Engineer: The target is a SixA phosphatase family protein from Mariniradius, possibly one domain of it.
Target sequence: MLALYLLRHGESTPVNSVSGDIGRNLTSTGREKLLQLAKLLKRKNINFDHLLVSPAKRTMETKSVLESELGDLDFEIDESLYEGIPRALIDAICRQPKEFKSILLVGHNPGISAVASYFSGDNFISLSPGMMAIIYFNLEDWKMLSANSGTLMEILH
Starting minibinder sequence: MKRRRFEVGGLVIDLAASEPDPDGYYLARVRIRRRGAPEASARRPRYRRARFRTADEALDRAREILELAYR

Co-folded model of the target and the binder:
Amino acid sequence: MLALYLLRHGESTPVNSVSGDIGRNLTSTGREKLLQLAKLLKRKNINFDHLLVSPAKRTMETKSVLESELGDLDFEIDESLYEGIPRALIDAICRQPKEFKSILLVGHNPGISAVASYFSGDNFISLSPGMMAIIYFNLEDWKMLSANSGTLMEILH
Amino acid sequence: MKRRRFEVGGLVIDLAASEPDPDGYYLARVRIRRRGAPEASARRPRYRRARFRTADEALDRAREILELAYR
């Protein structure tokens, strides 16, 4: 059993100054929604073996808000997740070692919603900022994941 | 062996260039700790990106990204 958690970063400010799109921050509302999500994850006893995160300010801040409630997470920063094309996200997930049983990916639309739909099969999944899709796979190795190989268990918001 | 250290957002970040891979490209290795925290508490996230032909380019890119991420 493998568990994939797909989180779209929280609500973010418009493009700012010289930092451009990659430097956009979370809003205070976005941070608060993520804090409530983190408390919910804690109540559900949901743990992550590994976190994949885009280097964008808003995804890194999303990680930090979750860590404020869950404690430090083992993580990897992957620049390919910022571009958001579904193949890049799928490849990042599928190359993870089988010793990880639960993986959180913090990323961007439209790629993160497309990946959720790809793995769960035909469902139109549209994640709003701060929403998390939970997908379970009856498989033992991330390299075996394919289209329609997972079951959408829940969307948390 | 090229190294850099900088501070951002209350963190001390150490970067080191890896040895070049067999194709002659360099990667940055990352250590992150809170200022004043024990060195044993340092986190070592993997940092994945396109490879660079020089150690300086790898370190410059990693610093640029991490400064933006933690500012």

Analyst: All structures and outcomes here are model predictions, untested by experiment.

Engineer: The first variant gives the binder tyrosine in place of Arg43, histidine in place of Pro45 and methionine in place of Leu66. Which way does binding move?

Analyst: Sharply downward, in the prediction, and no reliable pose emerges. In the parent, loop residue Arg43 forms salt bridges with the target's Glu67 and Asp72, hydrogen-bonds to its Leu73 backbone and lies against its Phe75. Pro45 also rests on that ring, while Leu66, in the binder's helix, only grazes the target's Ile77. Losing the salt bridges could be costly, but the three mutations cannot be separated.

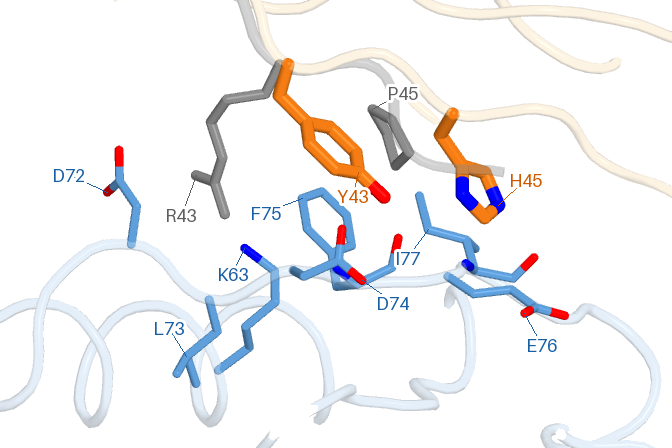
Tyrosine in place of Arg43 and histidine in place of Pro45, overlaid on the parent's pose near the target's Asp72 and Phe75, with old side chains gray, new ones orange and target residues blue. Only one of the repeated predictions is pictured each time, with dashes for its possible hydrogen bonds; the discussion ignores those that don't recur across predictions.

Engineer: True or false: arginine in place of Ala50 would cost the binder some binding.

Analyst: True, binding is predicted to drop. This loop alanine has no lasting contact with the target, and arginine only brushes the target's Glu79, without forming a salt bridge. The contacts do not explain the loss.

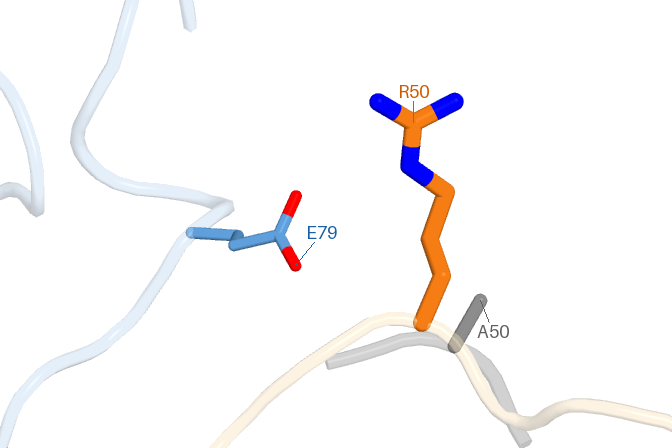
Arginine in place of Ala50, with the target's Glu79.

Engineer: With glutamate in place of Leu68, does the binder hold more tightly than the parent?

Analyst: No, modelled binding is weaker. Leu68, in the helix, lightly touches the target's Ile22 and Lys57. Glutamate packs against the target's Gly23 and Lys57, adding a salt bridge and a backbone hydrogen bond to that lysine. However, the binder's Ala69 loses its own bond to Lys57, and its Arg49 shifts toward the target's like-charged Arg95. These changes may outweigh the new charge pair.

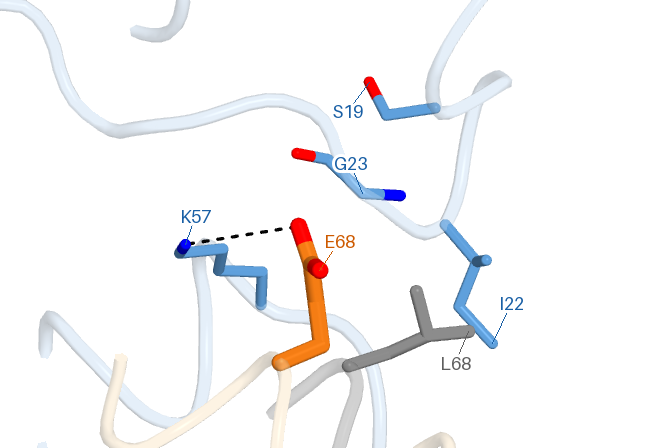
Glutamate in place of Leu68, with the target's Ile22, Gly23 and Lys57.

Engineer: What direction does binding take with tryptophan in place of Arg43?

Analyst: Predicted binding deteriorates greatly, leaving no dependable pose. Tryptophan offers a broad ring that might stack on the target's Phe75, but no charge for its Glu67 and Asp72. Since this mutation comes alone, it suggests that the acidic pair needs a positive partner.

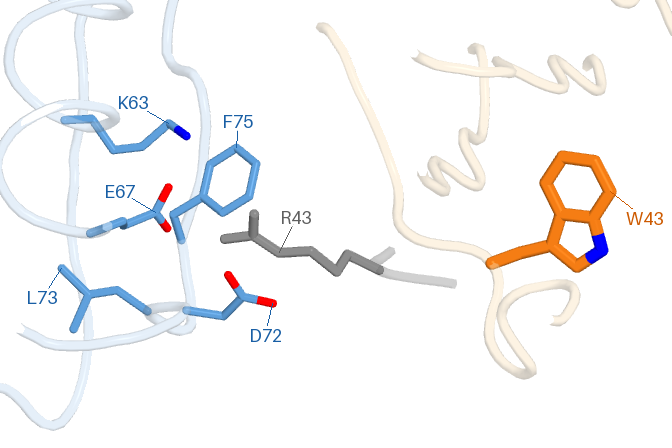
Tryptophan in place of Arg43, overlaid on the parent's pose near the target's Glu67, Asp72 and Phe75.

Engineer: True or false: tyrosine in place of Leu66 would sacrifice binding.

Analyst: True, the computed loss is large, and the binder cannot be placed with confidence. Leucine hardly reaches the target's Ile77, so there is little direct contact to lose. A bulky ring may disturb how the helix packs within the binder.

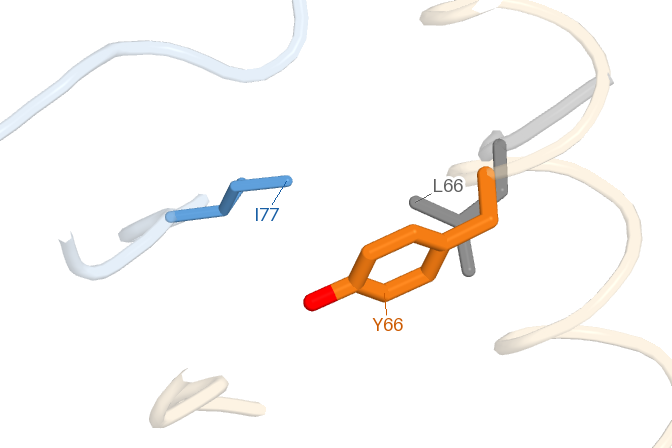
Tyrosine in place of Leu66, with the target's Ile77.

Engineer: Take tyrosine in place of Arg43, alanine in place of Tyr47 and tyrosine in place of Leu68. Is binding tighter?

Analyst: No, it is predicted to be far weaker, with no trustworthy pose. The Arg43 charge disappears again. So does the ring of Tyr47, on the binder's fourth strand, which lies against the target's Ile77 and Glu79 and hydrogen-bonds to the latter. Position 68 gains bulk as well, so no single mutation can take the blame.

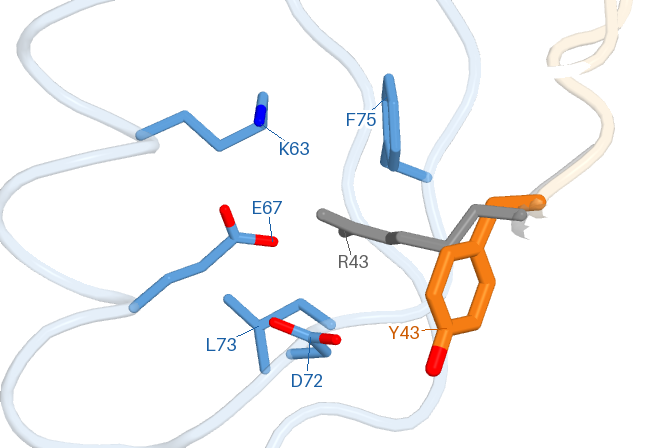
Tyrosine in place of Arg43, overlaid on the parent's pose near the target's Glu67, Asp72 and Phe75.

Engineer: Which way does valine in place of Ile32 move binding?

Analyst: Downward in the model, and the pose becomes uncertain. Ile32, on the third strand, just reaches the target's Phe75. Valine is one carbon smaller and might leave a gap, but so faint a contact explains little.

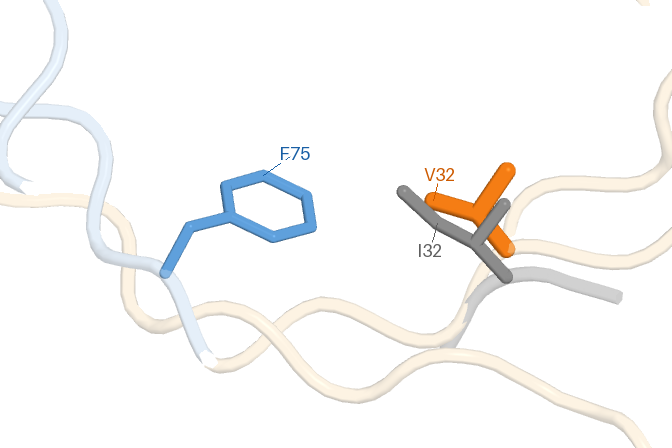
Valine in place of Ile32, with the target's Phe75.

Engineer: True or false: valine in place of Ala28, alanine in place of Val30 and arginine in place of Ala50 would together cost binding.

Analyst: False; the binder is predicted to gain binding, and this variant becomes the parent. Positions 28 and 30, on the third strand, make no steady target contact before or after, and Arg50 only skims the target's Ser80. Elsewhere, the binder's Arg46 adds a backbone hydrogen bond with the target's Phe75, its Arg61 packs against the target's Glu79, and its Leu68 settles onto the target's Ile22. The binder's Arg48 and Tyr70 lose some packing.

Arg50 alone was unfavorable, so the strand mutations appear to matter, perhaps by repacking the binder. Their separate contributions are unknown.

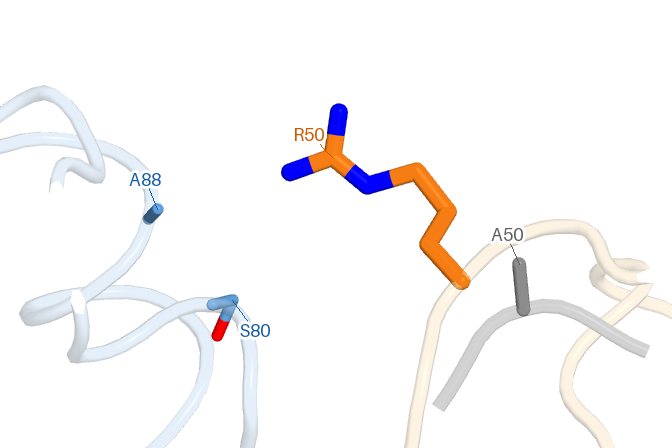
Arginine in place of Ala50, with the target's Ser80 and Ala88.

Engineer: Does tyrosine in place of Arg61 bind more tightly than this parent?

Analyst: No, expected binding is much weaker, and no convincing pose remains. From the helix, Arg61 packs against the target's Glu79 and forms a salt bridge with it. Tyrosine cannot supply that charge, which probably accounts for the loss.

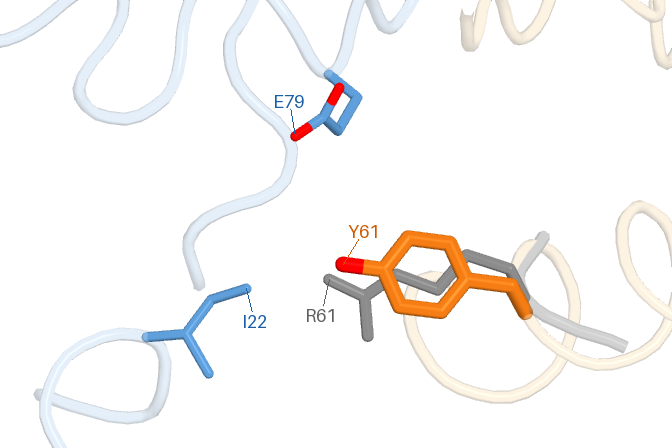
Tyrosine in place of Arg61, with the target's Ile22 and Glu79.

Engineer: And the direction for lysine in place of Leu68?

Analyst: Steeply downward, by prediction. Leucine now nestles against the target's Ile22, Gly23 and Lys57, whereas lysine keeps only a glancing contact with Lys57. The backbone hydrogen bonds from binder positions 68, 69 and 71 to that residue vanish. Like charges may repel here, but glutamate also lost ground, so the broader inference is that this spot prefers a nonpolar side chain.

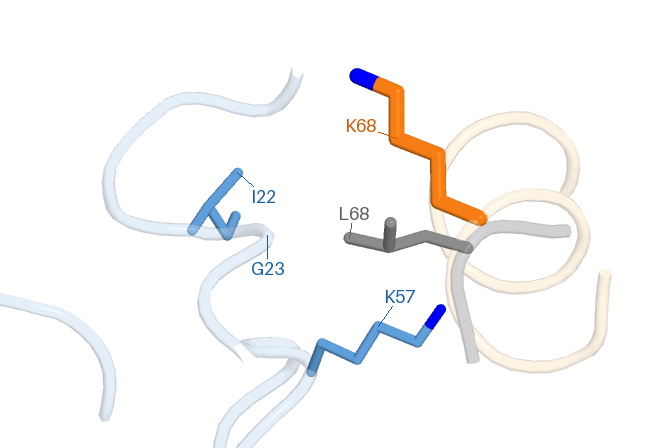
Lysine in place of Leu68, with the target's Ile22, Gly23 and Lys57.

Engineer: True or false: arginine in place of Leu27, methionine in place of Pro45 and leucine in place of Tyr70 would give up binding.

Analyst: True, much of the modelled binding is lost. Loop position 27 has no steady target contact either way. Methionine reaches the target's Ile77 as well as Phe75, while leucine at 70, in the helix, drops tyrosine's light contacts with the target's Lys63 and Phe75. The binder's Arg44 picks up the target's Asp74, but Arg43 loses its bond to the target's Leu73, and the binder's Leu68 loses packing. Which mutation is responsible remains unclear.

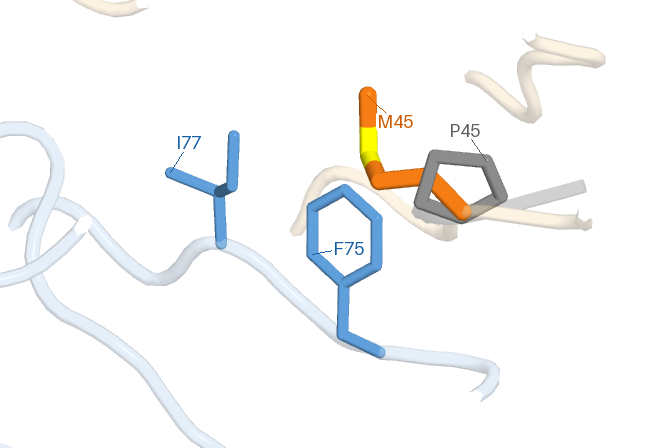
Methionine in place of Pro45, with the target's Phe75 and Ile77.

Engineer: Does serine in place of Arg49 make binding tighter?

Analyst: Yes, far tighter in the prediction, and the mutation is carried forward. In the parent, this loop arginine packs against the target's Glu79 without a salt bridge. Serine scarcely touches it, and the binder's Arg46 loses its backbone bond with the target's Phe75, so the contacts do not account for the gain. Removing a long, charged side chain from between the binder's Arg48 and Arg50 may ease crowding or repulsion.

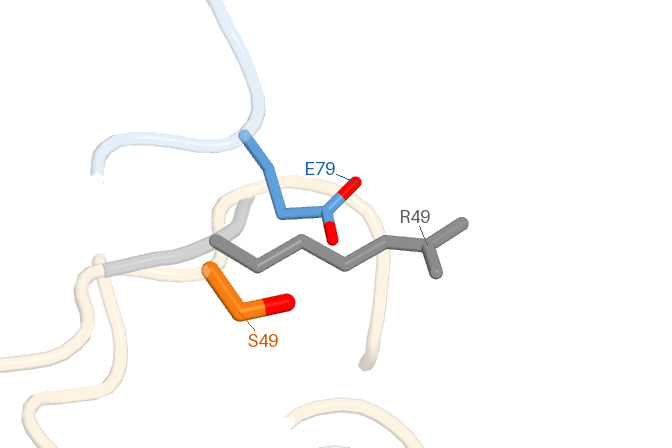
Serine in place of Arg49, with the target's Glu79.

Engineer: Which way does binding go with phenylalanine in place of Arg48?

Analyst: Predicted binding deteriorates badly. Arg48, on the fourth strand, makes backbone hydrogen bonds with the target's Ile77 and Glu79 and packs against its Asp78 and Arg95. Phenylalanine removes the like-charge encounter with Arg95, but merely leans on Ile77. The backbone bonds go, as does the packing of the binder's Tyr47 on Glu79. A rigid ring seems to disrupt the strand pairing that flexible arginine allows.

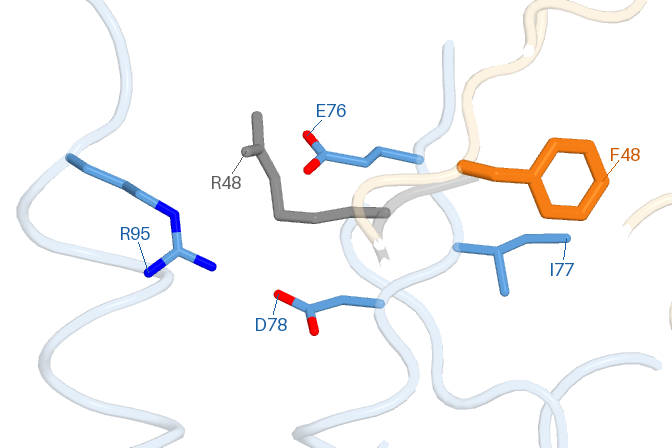
Phenylalanine in place of Arg48, with the target's Glu76, Ile77, Asp78 and Arg95.

Engineer: True or false: tryptophan in place of Tyr47 would cost binding.

Analyst: True, and the computed loss is large. Tryptophan still rests on the target's Ile77 but gives up both the packing and the hydrogen bond with its Glu79. New contacts from the binder's Ser49 and Tyr70 do not compensate. Tyrosine probably fits because it presents a ring to the isoleucine and a hydroxyl to the glutamate.

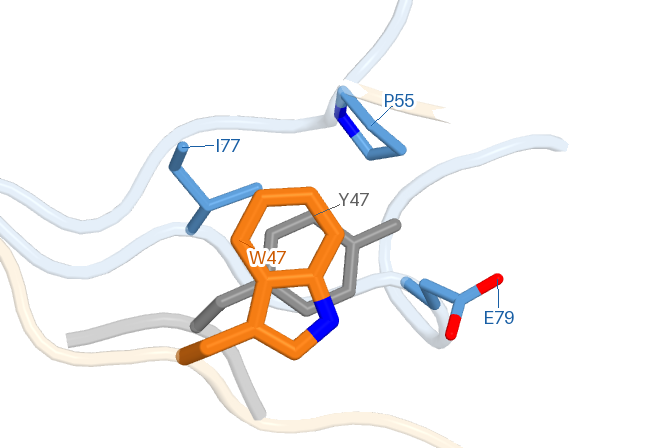
Tryptophan in place of Tyr47, with the target's Pro55, Ile77 and Glu79.

Engineer: With leucine in place of Ala62, is binding tighter than the parent's?

Analyst: Yes, it is predicted to be tighter, making this the new parent. Neither residue at this helix position has a steady target contact. Yet the binder's Arg46 regains its backbone bond with the target's Phe75, and its Tyr70 packs on the target's Met60 and hydrogen-bonds to Lys63, although the binder's Ala69 loses its bond to the target's Lys57. Leucine may fill space within the binder and adjust how the helix sits.

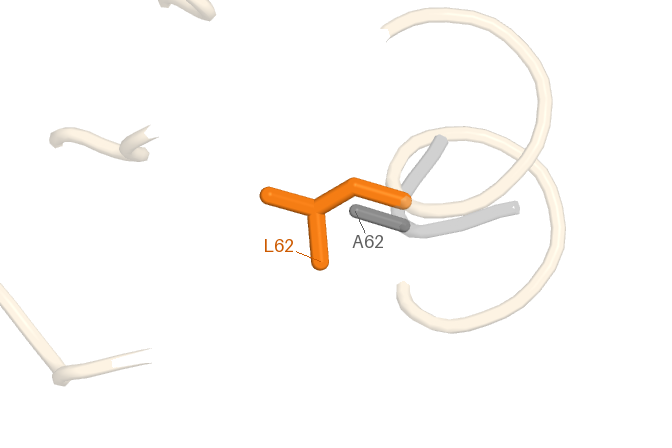
Leucine in place of Ala62, with no target residue close enough to draw.

Engineer: What is the direction for alanine in place of Pro45?

Analyst: Downward, according to the model, so the parent stays. Alanine still touches the target's Phe75, and the binder's Arg44 gains backbone bonds to the target's Asp74 and Phe75. But Arg43 loses its bond to the target's Leu73, and the binder's Arg48 loses its backbone bond with the target's Glu79. The methionine-containing variant showed a similar loop shift, suggesting that proline's rigidity keeps its neighbors aligned.

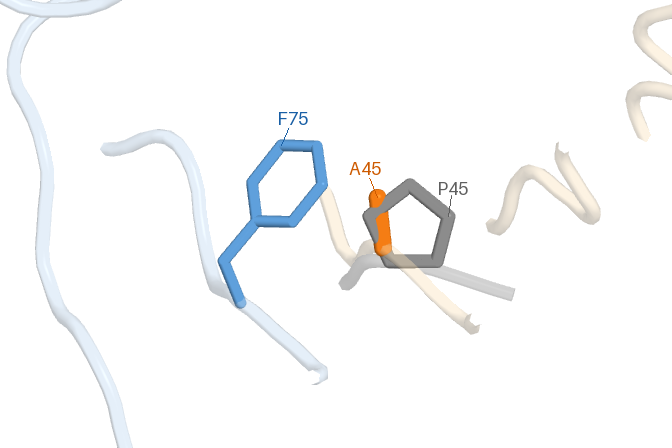
Alanine in place of Pro45, with the target's Phe75.

Engineer: Which design comes out best overall?

Analyst: The one carrying Val28, Ala30, Ser49, Arg50 and Leu62. Its predicted binding is far better than the starting design's, and its interface is modelled with confidence.
Final sequence: MKRRRFEVGGLVIDLAASEPDPDGYYLVRARIRRRGAPEASARRPRYRSRRFRTADEALDRLREILELAYR

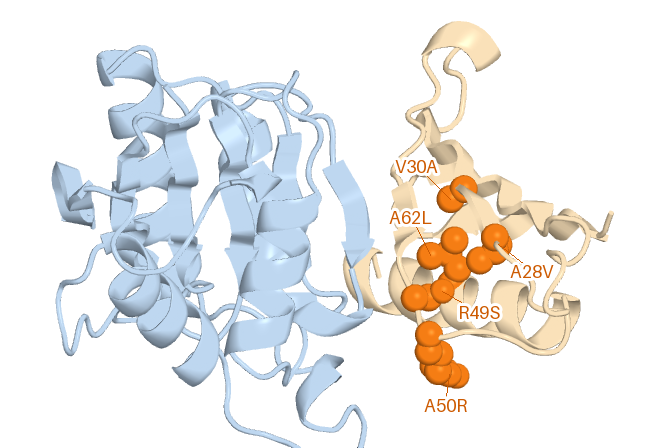
The whole final complex, with the target pale blue, the binder pale orange and side chains that differ from the start as orange spheres.

Engineer: What does this target want from a binder?

Analyst: The predictions favor a strand, binder residues 46 to 48, pairing its backbone with the target's Phe75, Ile77 and Glu79. Around it, they favor arginine at 43 for the target's Glu67 and Asp72, proline at 45 against its Phe75, arginine at 48, and tyrosine at 47 with arginine at 61 for its Glu79. The binder's helix supplies nonpolar packing, with Ile65 on the target's Pro55 and Ile77, Leu68 by its Ile22 and Lys57, and Tyr70 on its Met60.

The predictions argue against aromatic replacements at 43, 48, 61 and 66, tryptophan at 47, charge at 68 and shortening Ile32. They prefer serine to arginine at 49, and their other gains also come from positions with little or no target contact. The favored approach is to preserve the main contacts and refine the residues that support them.